The target is a DUF3000 domain-containing protein from Actinomycetes.

Target sequence: MDEHALPDDFVQALLSLREAPRHPKVVLAEAPGPSRLAPYTAAIVMRTLDEEFDEPLATGRLVILYDPDGSPGWNGTLRLVAQFRSHIDPEMSADPLLAEALWAWTDECLTEAGAEYHDLSGTVTREISESYGGLVLRGSTMNVEMRASWTAVTCALGEHLNAWTDVMLRTCGVSSQRFLEGV

Starting binder: MTEWEQALADYSEYNRAVSAFLARNPDYDGVDPNSPAGREFAELEAEHGEPPLGLFDDEDLRRR

Folding the sequences together gives this model.
Amino acid sequence: MDEHALPDDFVQALLSLREAPRHPKVVLAEAPGPSRLAPYTAAIVMRTLDEEFDEPLATGRLVILYDPDGSPGWNGTLRLVAQFRSHIDPEMSADPLLAEALWAWTDECLTEAGAEYHDLSGTVTREISESYGGLVLRGSTMNVEMRASWTAVTCALGEHLNAWTDVMLRTCGVSSQRFLEGV
Amino acid sequence: MTEWEQALADYSEYNRAVSAFLARNPDYDGVDPNSPAGREFAELEAEHGEPPLGLFDDEDLRRR
Repeated sequence: MDEHALPDDFVQALLSLREAPRHPKVVLAEAPGPSRLAPYTAAIVMRTLDEEFDEPLATGRLVILYDPDGSPGWNGTLRLVAQFRSHIDPEMSADPLLAEALWAWTDECLTEAGAEYHDLSGTVTREISESYGGLVLRGSTMNVEMRASWTAVTCALGEHLNAWTDVMLRTCGVSSQRFLEGV
Repeated sequence: MTEWEQALADYSEYNRAVSAFLARNPDYDGVDPNSPAGREFAELEAEHGEPPLGLFDDEDLRRR
């Protein structure tokens, strides 16, 4: 009885996201999708509950782009565009292989979540801030920004959402376990 | 009709309006909000309220 003009694949992707189990340390919220980038879009923003300096340890975004006609750059119809920014431990900041490790975790988390994908690409950006004057007690801080995009093979996007939250949690050092409890 | 089915219907109506706007304004890139196209888009968003898809429970649906 419900008549909406949305493609079935897009609706199935939304349903999968809606049904995905929630991590007890992550807050998810819907944001407006970037309507200029594809005929059908959705966006999810995320943040950790754990904080440092009165800010979440990490915040992120997952954008869903669907074009039933496909896009040459996607090699498919269902594209994910993802980002997060995270505080990182000073000990991690000294590791010369940090960016390579963070990038490797992207593939690992997608695989572990069962998220079938192809055409993964992205960047890792390091940001160092030095405090002076009255702010000297904070010292040097380091953040990383991860940006990634990939094409989903199926509409089971709940697995992709779980994967991206796992990359974010691993980066900031929060446990990525999901519990069957309802908390 | 469930609240989620209504959310999908509202989004579909918004999506059609945005698609029609883009067809009328093929050069629109979102850079100048004060251009004629930028003002038209702002009116479209104000009219529809950027309806949520309801991804994360009834609270999302109640916020619109």

All structures and binding effects here are computed estimates, and would need confirming by experiment.

## Mutant 1: positions 12, 15 and 28

Our calculations indicated that giving the starting binder tryptophan in place of Ser12, leucine in place of Asn15 and glutamate in place of Tyr28 disfavored complex formation. The original residues had touched the target's Leu6, Pro39 backbone and Arg36, respectively. The mutant docked differently, with its Trp12 against the target's Val81, Gln83 and Arg147, and its Leu15 against Arg61. Added bulk and the loss of Asn15's hydrogen bond may have dislodged the first helix. The starting binder remained the current lead.

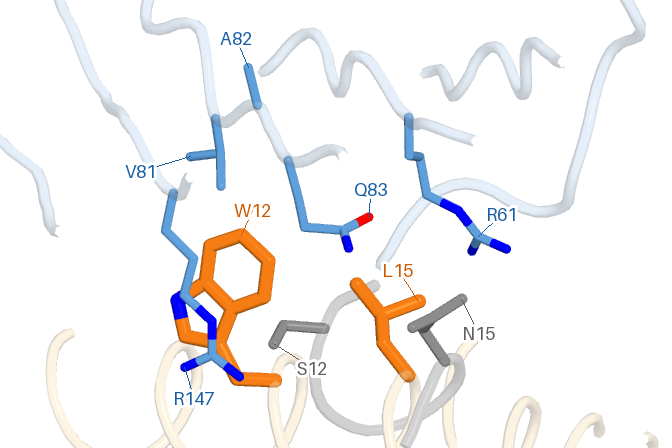
Tryptophan in place of Ser12 and leucine in place of Asn15 (old side chains gray, new orange) near the target's Arg61, Val81, Gln83 and Arg147 (blue), with the old binder laid onto the new pose. These views use one predicted model apiece and draw its polar contacts as dashes; a bond that most other predictions lack is treated as absent in the text.

## Mutant 2: positions 11, 41 and 53

Given phenylalanine in place of Tyr11, proline in place of Phe41 and valine in place of Leu53, the binder was expected to fall far short of the current lead. No reliable docking emerged. Phenylalanine lacks the hydroxyl available for Tyr11's hydrogen bond to the target's Thr41 backbone, proline could disrupt the binder's second helix, and valine might not reach the target's Leu14 and Ala42 as leucine had.

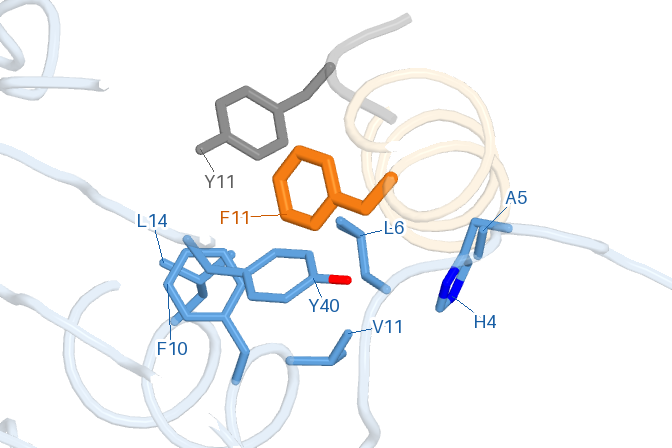
Phenylalanine in place of Tyr11 near the target's Leu6, Phe10 and Tyr40, laid onto the earlier pose.

## Mutant 3: positions 9, 22 and 52

I'd call arginine in place of Ala9, tyrosine in place of Leu22 and threonine in place of Pro52 a predicted winner. Leu22 had only grazed the target's Ser35, whereas tyrosine hydrogen-bonded to it and lay against both Ser35 and Arg36. A ring with a polar tip plausibly suited that polar loop. The binder's Thr52 settled against the target's Glu30, while its Arg9 found no lasting partner and its Tyr11 and Tyr28 loosened their hold. All three mutations entered the current lead.

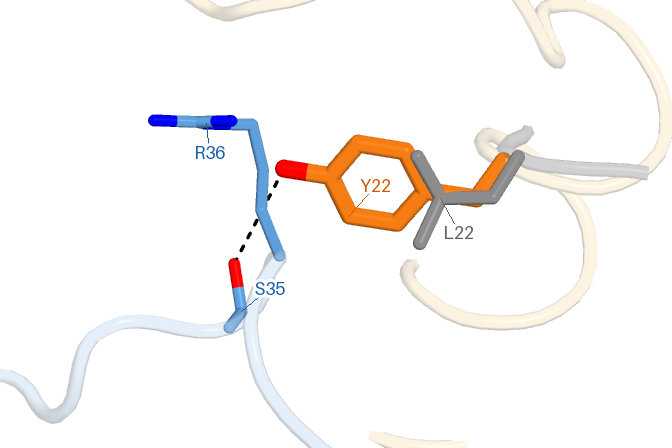
Tyrosine in place of Leu22 beside the target's Ser35 and Arg36.

## Mutant 4: positions 8, 18 and 28

When isoleucine in place of Leu8, glutamate in place of Val18 and glutamate in place of Tyr28 were introduced, the modelled complex was much weaker. Ile8 added the target's Leu14 to its contacts with Leu6 and Val11. Glu18 hydrogen-bonded to the target's Ser35, but the binder's Tyr22 lost that partner, and its Asn15 let go of the target's Pro39. Glu18 may have gained one bond at the expense of better ones.

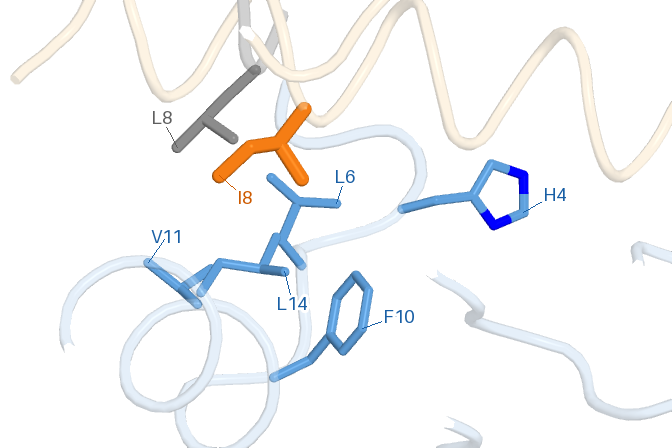
Isoleucine in place of Leu8 among the target's Leu6, Val11 and Leu14.

## Mutant 5: positions 4, 22 and 52

Binding with histidine in place of Trp4, leucine in place of Tyr22 and arginine in place of Thr52 was predicted to worsen sharply, leaving the binder's placement uncertain. Trp4 had covered the target's Leu14, Leu15 and Arg18, a largely greasy helix face that smaller, more polar histidine would probably cover poorly. The binder had docked with Leu22 before, so suspicion fell more on the other two mutations.

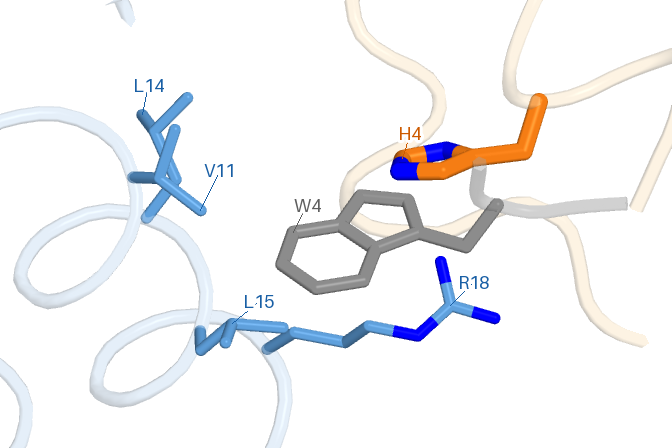
Histidine in place of Trp4 near the target's Leu14, Leu15 and Arg18.

## Mutant 6: positions 11, 29 and 41

Our calculations indicated that methionine in place of Tyr11, glutamate in place of Asp29 and glutamate in place of Phe41 strongly disfavored complex formation. No convincing arrangement appeared. The old residues had only brushed the target, so their contacts did not explain this. Losing two aromatic rings might have unsettled the binder's own fold.

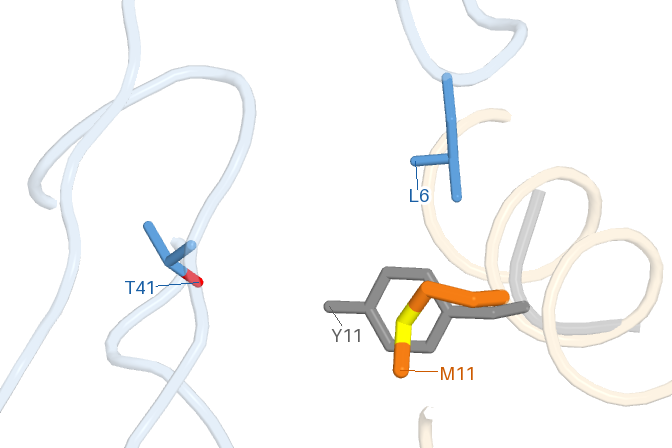
Methionine in place of Tyr11 near the target's Leu6 and Thr41.

## Mutant 7: positions 12, 30 and 53

Given alanine in place of Ser12, proline in place of Gly30 and tyrosine in place of Leu53, the mutant was expected to bind less well than the current lead. Yet Tyr53 kept leucine's contacts, including the target's Phe10, Leu14 and Ala42, reached Leu6 and hydrogen-bonded to the Thr41 backbone. The binder's Ala12 picked up the target's Ala5, and its Pro30 skimmed Arg36. These gains left the result unexplained, although the larger ring may have been an awkward fit.

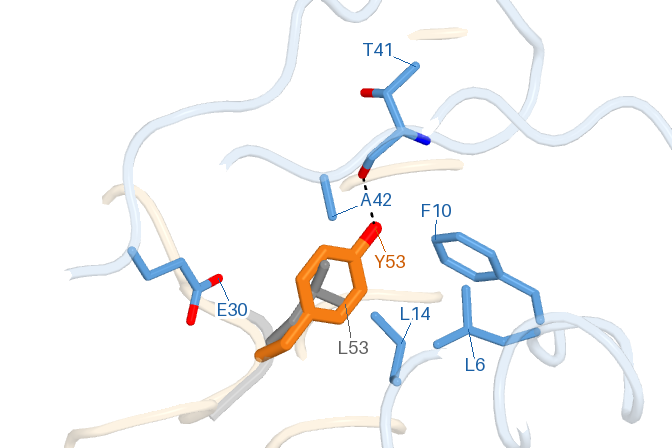
Tyrosine in place of Leu53 among the target's Phe10, Leu14, Thr41 and Ala42.

## Mutant 8: positions 11, 29 and 56

I'd call asparagine in place of Tyr11, lysine in place of Asp29 and valine in place of Phe56 a heavy loser for predicted binding. The mutant found no dependable position. Phe56 had spread across the target's Leu28, Ala29, Glu30 and Ile44, a strand surface probably too broad for valine. The binder also lost its ring at position 11 and gained a positive charge near the target's Arg36.

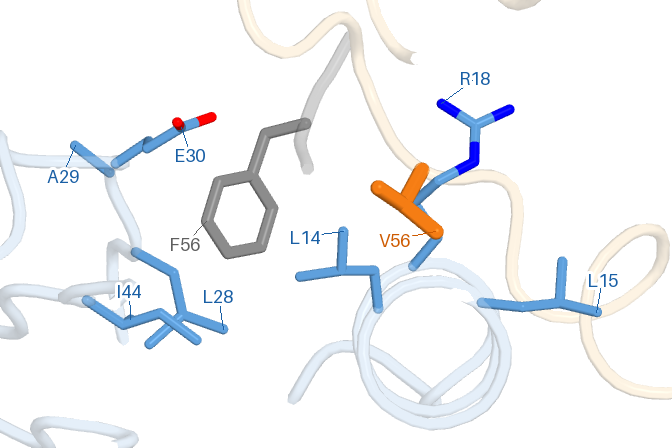
Valine in place of Phe56 near the target's Leu28, Ala29, Glu30 and Ile44, laid onto the earlier pose.

## Mutant 9: positions 11, 12 and 61

When tryptophan in place of Tyr11, alanine in place of Ser12 and arginine in place of Leu61 were introduced, the computed complex was tighter. Tyr11 had made only glancing contact, but tryptophan nestled against the target's Leu6, Phe10 and Tyr40, a hydrophobic patch seemingly suited to a broad ring. The binder's Ala12 stayed on the target's Leu6, and its Arg61 gave up leucine's contact with Ala29. Elsewhere, the binder's Tyr28 gained a backbone hydrogen bond to the target's Arg36, while its Tyr22 left Ser35. This mutant became the current lead.

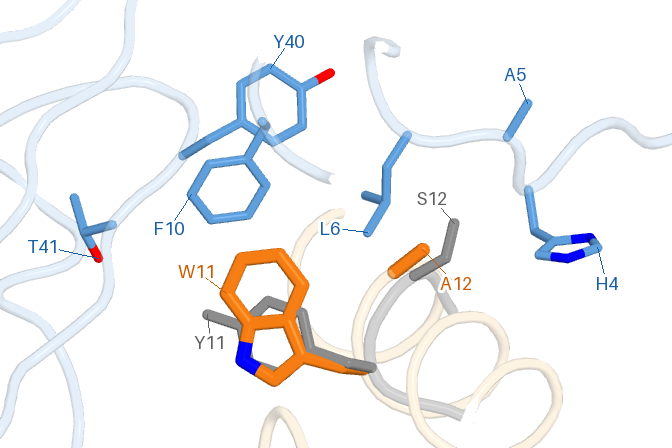
Tryptophan in place of Tyr11 and alanine in place of Ser12 beside the target's Leu6, Phe10 and Tyr40.

## Mutant 10: positions 9, 28 and 61

Binding with tyrosine in place of Arg9, glutamine in place of Tyr28 and methionine in place of Arg61 was predicted to worsen. The contacts offered no clear reason. Tyr9 had no stable partner, Gln28 kept the backbone bond to the target's Arg36, and Met61 restored contact with the target's Ala29.

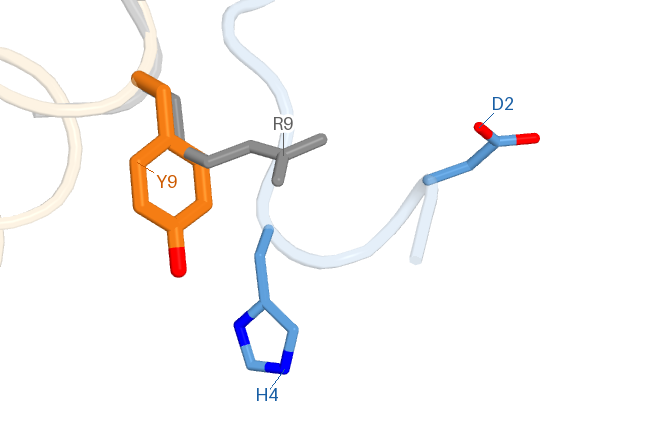
Tyrosine in place of Arg9 near the target's Asp2 and His4.

## Mutant 11: positions 9, 11 and 45

Our calculations indicated that alanine in place of Arg9, tyrosine in place of Trp11 and leucine in place of Glu45 were together about neutral toward complex formation. Tyr11 held the target's Leu6 but lost Phe10 and Tyr40, while the binder's Tyr22 returned to the target's Ser35, perhaps compensating. Neither Ala9 nor Leu45 engaged the target. Tryptophan thus appeared dispensable, though the current lead was kept.

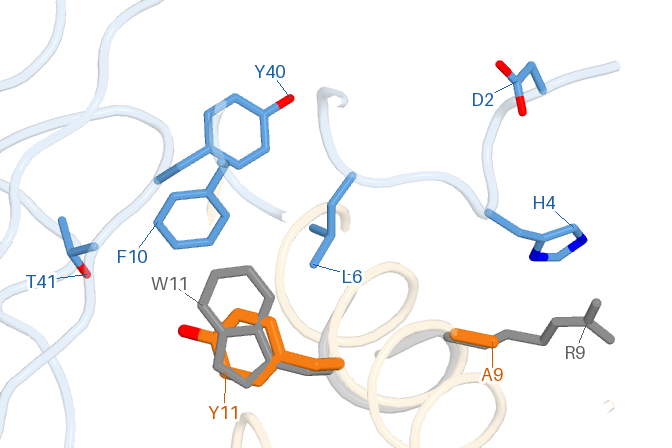
Tyrosine in place of Trp11 and alanine in place of Arg9 near the target's Asp2, Leu6, Phe10 and Tyr40.

## Mutant 12: positions 16, 52 and 54

Given glutamine in place of Arg16, valine in place of Thr52 and alanine in place of Gly54, predicted binding fell far below that of the current lead, and the docking became unreliable. Arg16 and Thr52 had contributed little contact, but Gly54's backbone had hydrogen-bonded to the target's Arg18 and Glu30. Glycine allows backbone shapes that alanine resists, so the added methyl group may have distorted this loop.

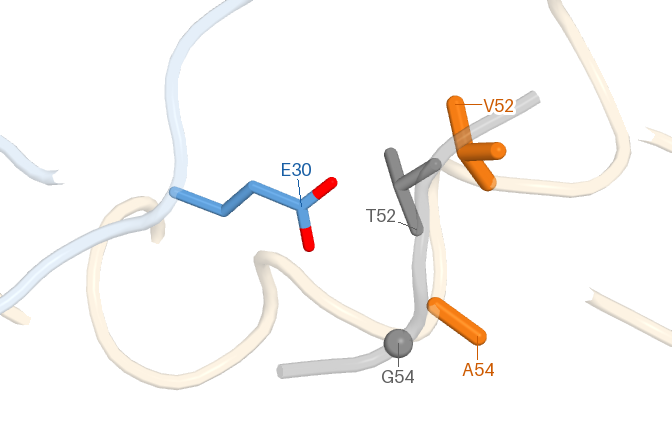
Alanine in place of Gly54 and valine in place of Thr52 near the target's Glu30, laid onto the earlier pose.

## Mutant 13: positions 12, 53 and 55

I'd call phenylalanine in place of Ala12, phenylalanine in place of Leu53 and histidine in place of Leu55 a predicted loser by a wide margin. No trustworthy complex formed. Both leucines had rested on the target's Leu14 and bonded through their backbones to Glu30, with Leu55 also touching Ile44. Rigid rings may have crowded that site, or the spot where Ala12 had met the target's Leu6.

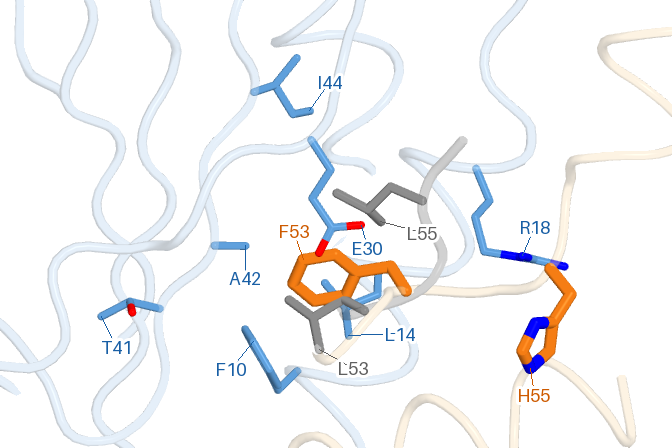
Phenylalanine in place of Leu53 and histidine in place of Leu55 near the target's Leu14, Glu30 and Ile44, laid onto the earlier pose.

## Mutant 14: positions 9, 12 and 55

When phenylalanine in place of Arg9, leucine in place of Ala12 and phenylalanine in place of Leu55 were introduced, the modelled complex was far weaker, with no well-defined geometry. Both contacting positions, 12 and 55, stayed hydrophobic but grew. This suggested that fit mattered as much as greasiness beside the target's Leu6, Leu14 and Ile44.

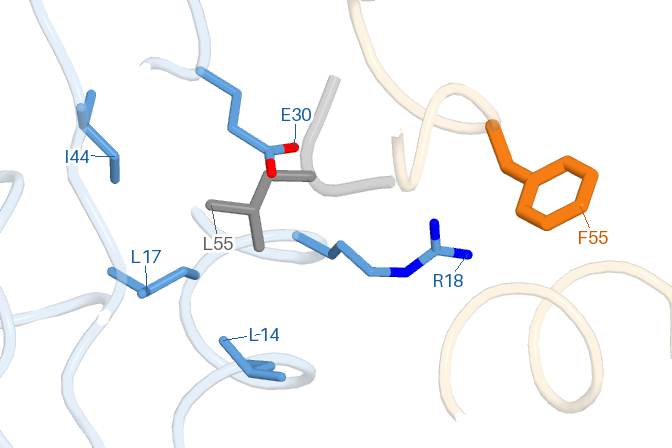
Phenylalanine in place of Leu55 near the target's Leu14, Glu30 and Ile44, laid onto the earlier pose.

## Mutant 15: positions 19, 30 and 45

Binding with glutamine in place of Ser19, proline in place of Gly30 and lysine in place of Glu45 was predicted to improve. Ser19 had made no lasting contact, whereas the longer glutamine hydrogen-bonded to the target's Ser35 backbone and leaned on Pro39. The binder's Tyr22 also regained its bond to Ser35. Pro30 only skimmed the target's Arg36 and Lys45 stayed clear of the target, making glutamine the likeliest contributor. All three joined the current lead.

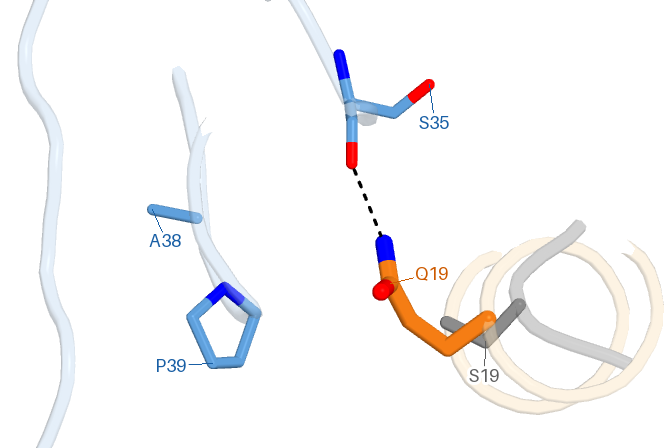
Glutamine in place of Ser19 beside the target's Ser35, Ala38 and Pro39.

## Mutant 16: positions 9, 15 and 55

Our calculations indicated that glutamine in place of Arg9, leucine in place of Asn15 and glutamine in place of Leu55 strongly disfavored complex formation. The mutant had no credible docking. In the current lead, Arg9 had formed a salt bridge with the target's Asp2, and Asn15 a hydrogen bond to its Pro39 backbone. Neither replacement could do the same, and polar Gln55 probably suited the target's Leu14 and Ile44 poorly.

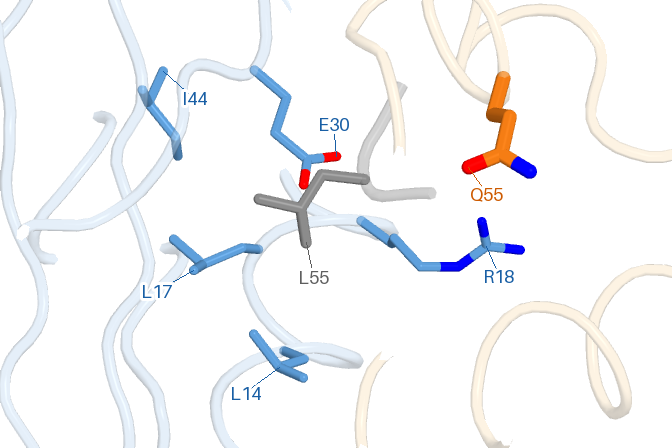
Glutamine in place of Leu55 near the target's Leu14, Glu30 and Ile44, laid onto the earlier pose.

## The final design

Mutant 15, which included the mutations from mutants 3 and 9, was the best overall. It had a confidently modelled interface and far better predicted binding than the starting binder.

Final sequence: MTEWEQALRDWAEYNRAVQAFYARNPDYDPVDPNSPAGREFAELKAEHGEPTLGLFDDEDRRRR

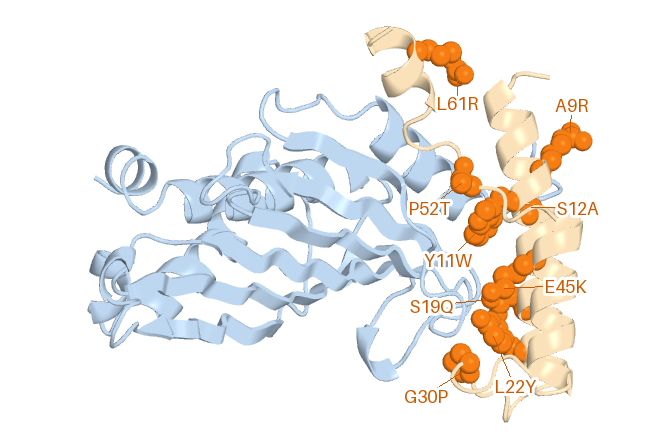
The final complex, with the target pale blue, the binder pale orange and side chains that differ from the start as orange spheres.

Mutations always came in threes, so each single-residue preference is an inference. The predictions favored keeping the binder's Leu53, Gly54, Leu55 and Phe56 intact. This loop laid hydrophobic side chains on the target's Phe10, Leu14, Leu28, Ala42 and Ile44, and backbone hydrogen bonds on Arg18 and Glu30.

Along the binder's first helix, they favored Trp4 and Leu8 against the target's hydrophobic helix face, then tryptophan or tyrosine at 11 and a small residue at 12 beside the target's Leu6. The target's loop from Ser35 to Pro39 appeared to want hydrogen-bonding partners, supplied by Asn15, Gln19, Tyr22 and the backbone of Tyr28. At the edges, the binder's Arg9 and Glu59 formed salt bridges with the target's Asp2 and Arg22, although Arg9 had earlier seemed replaceable.

The predictions argued against bulk at binder position 12, leucine at 15, glutamate at 18 or 28, and any of the tested replacements for Trp4 or residues 53 to 56. They also cautioned against judging a design by added contacts alone, since several mutants gained some and still fared worse.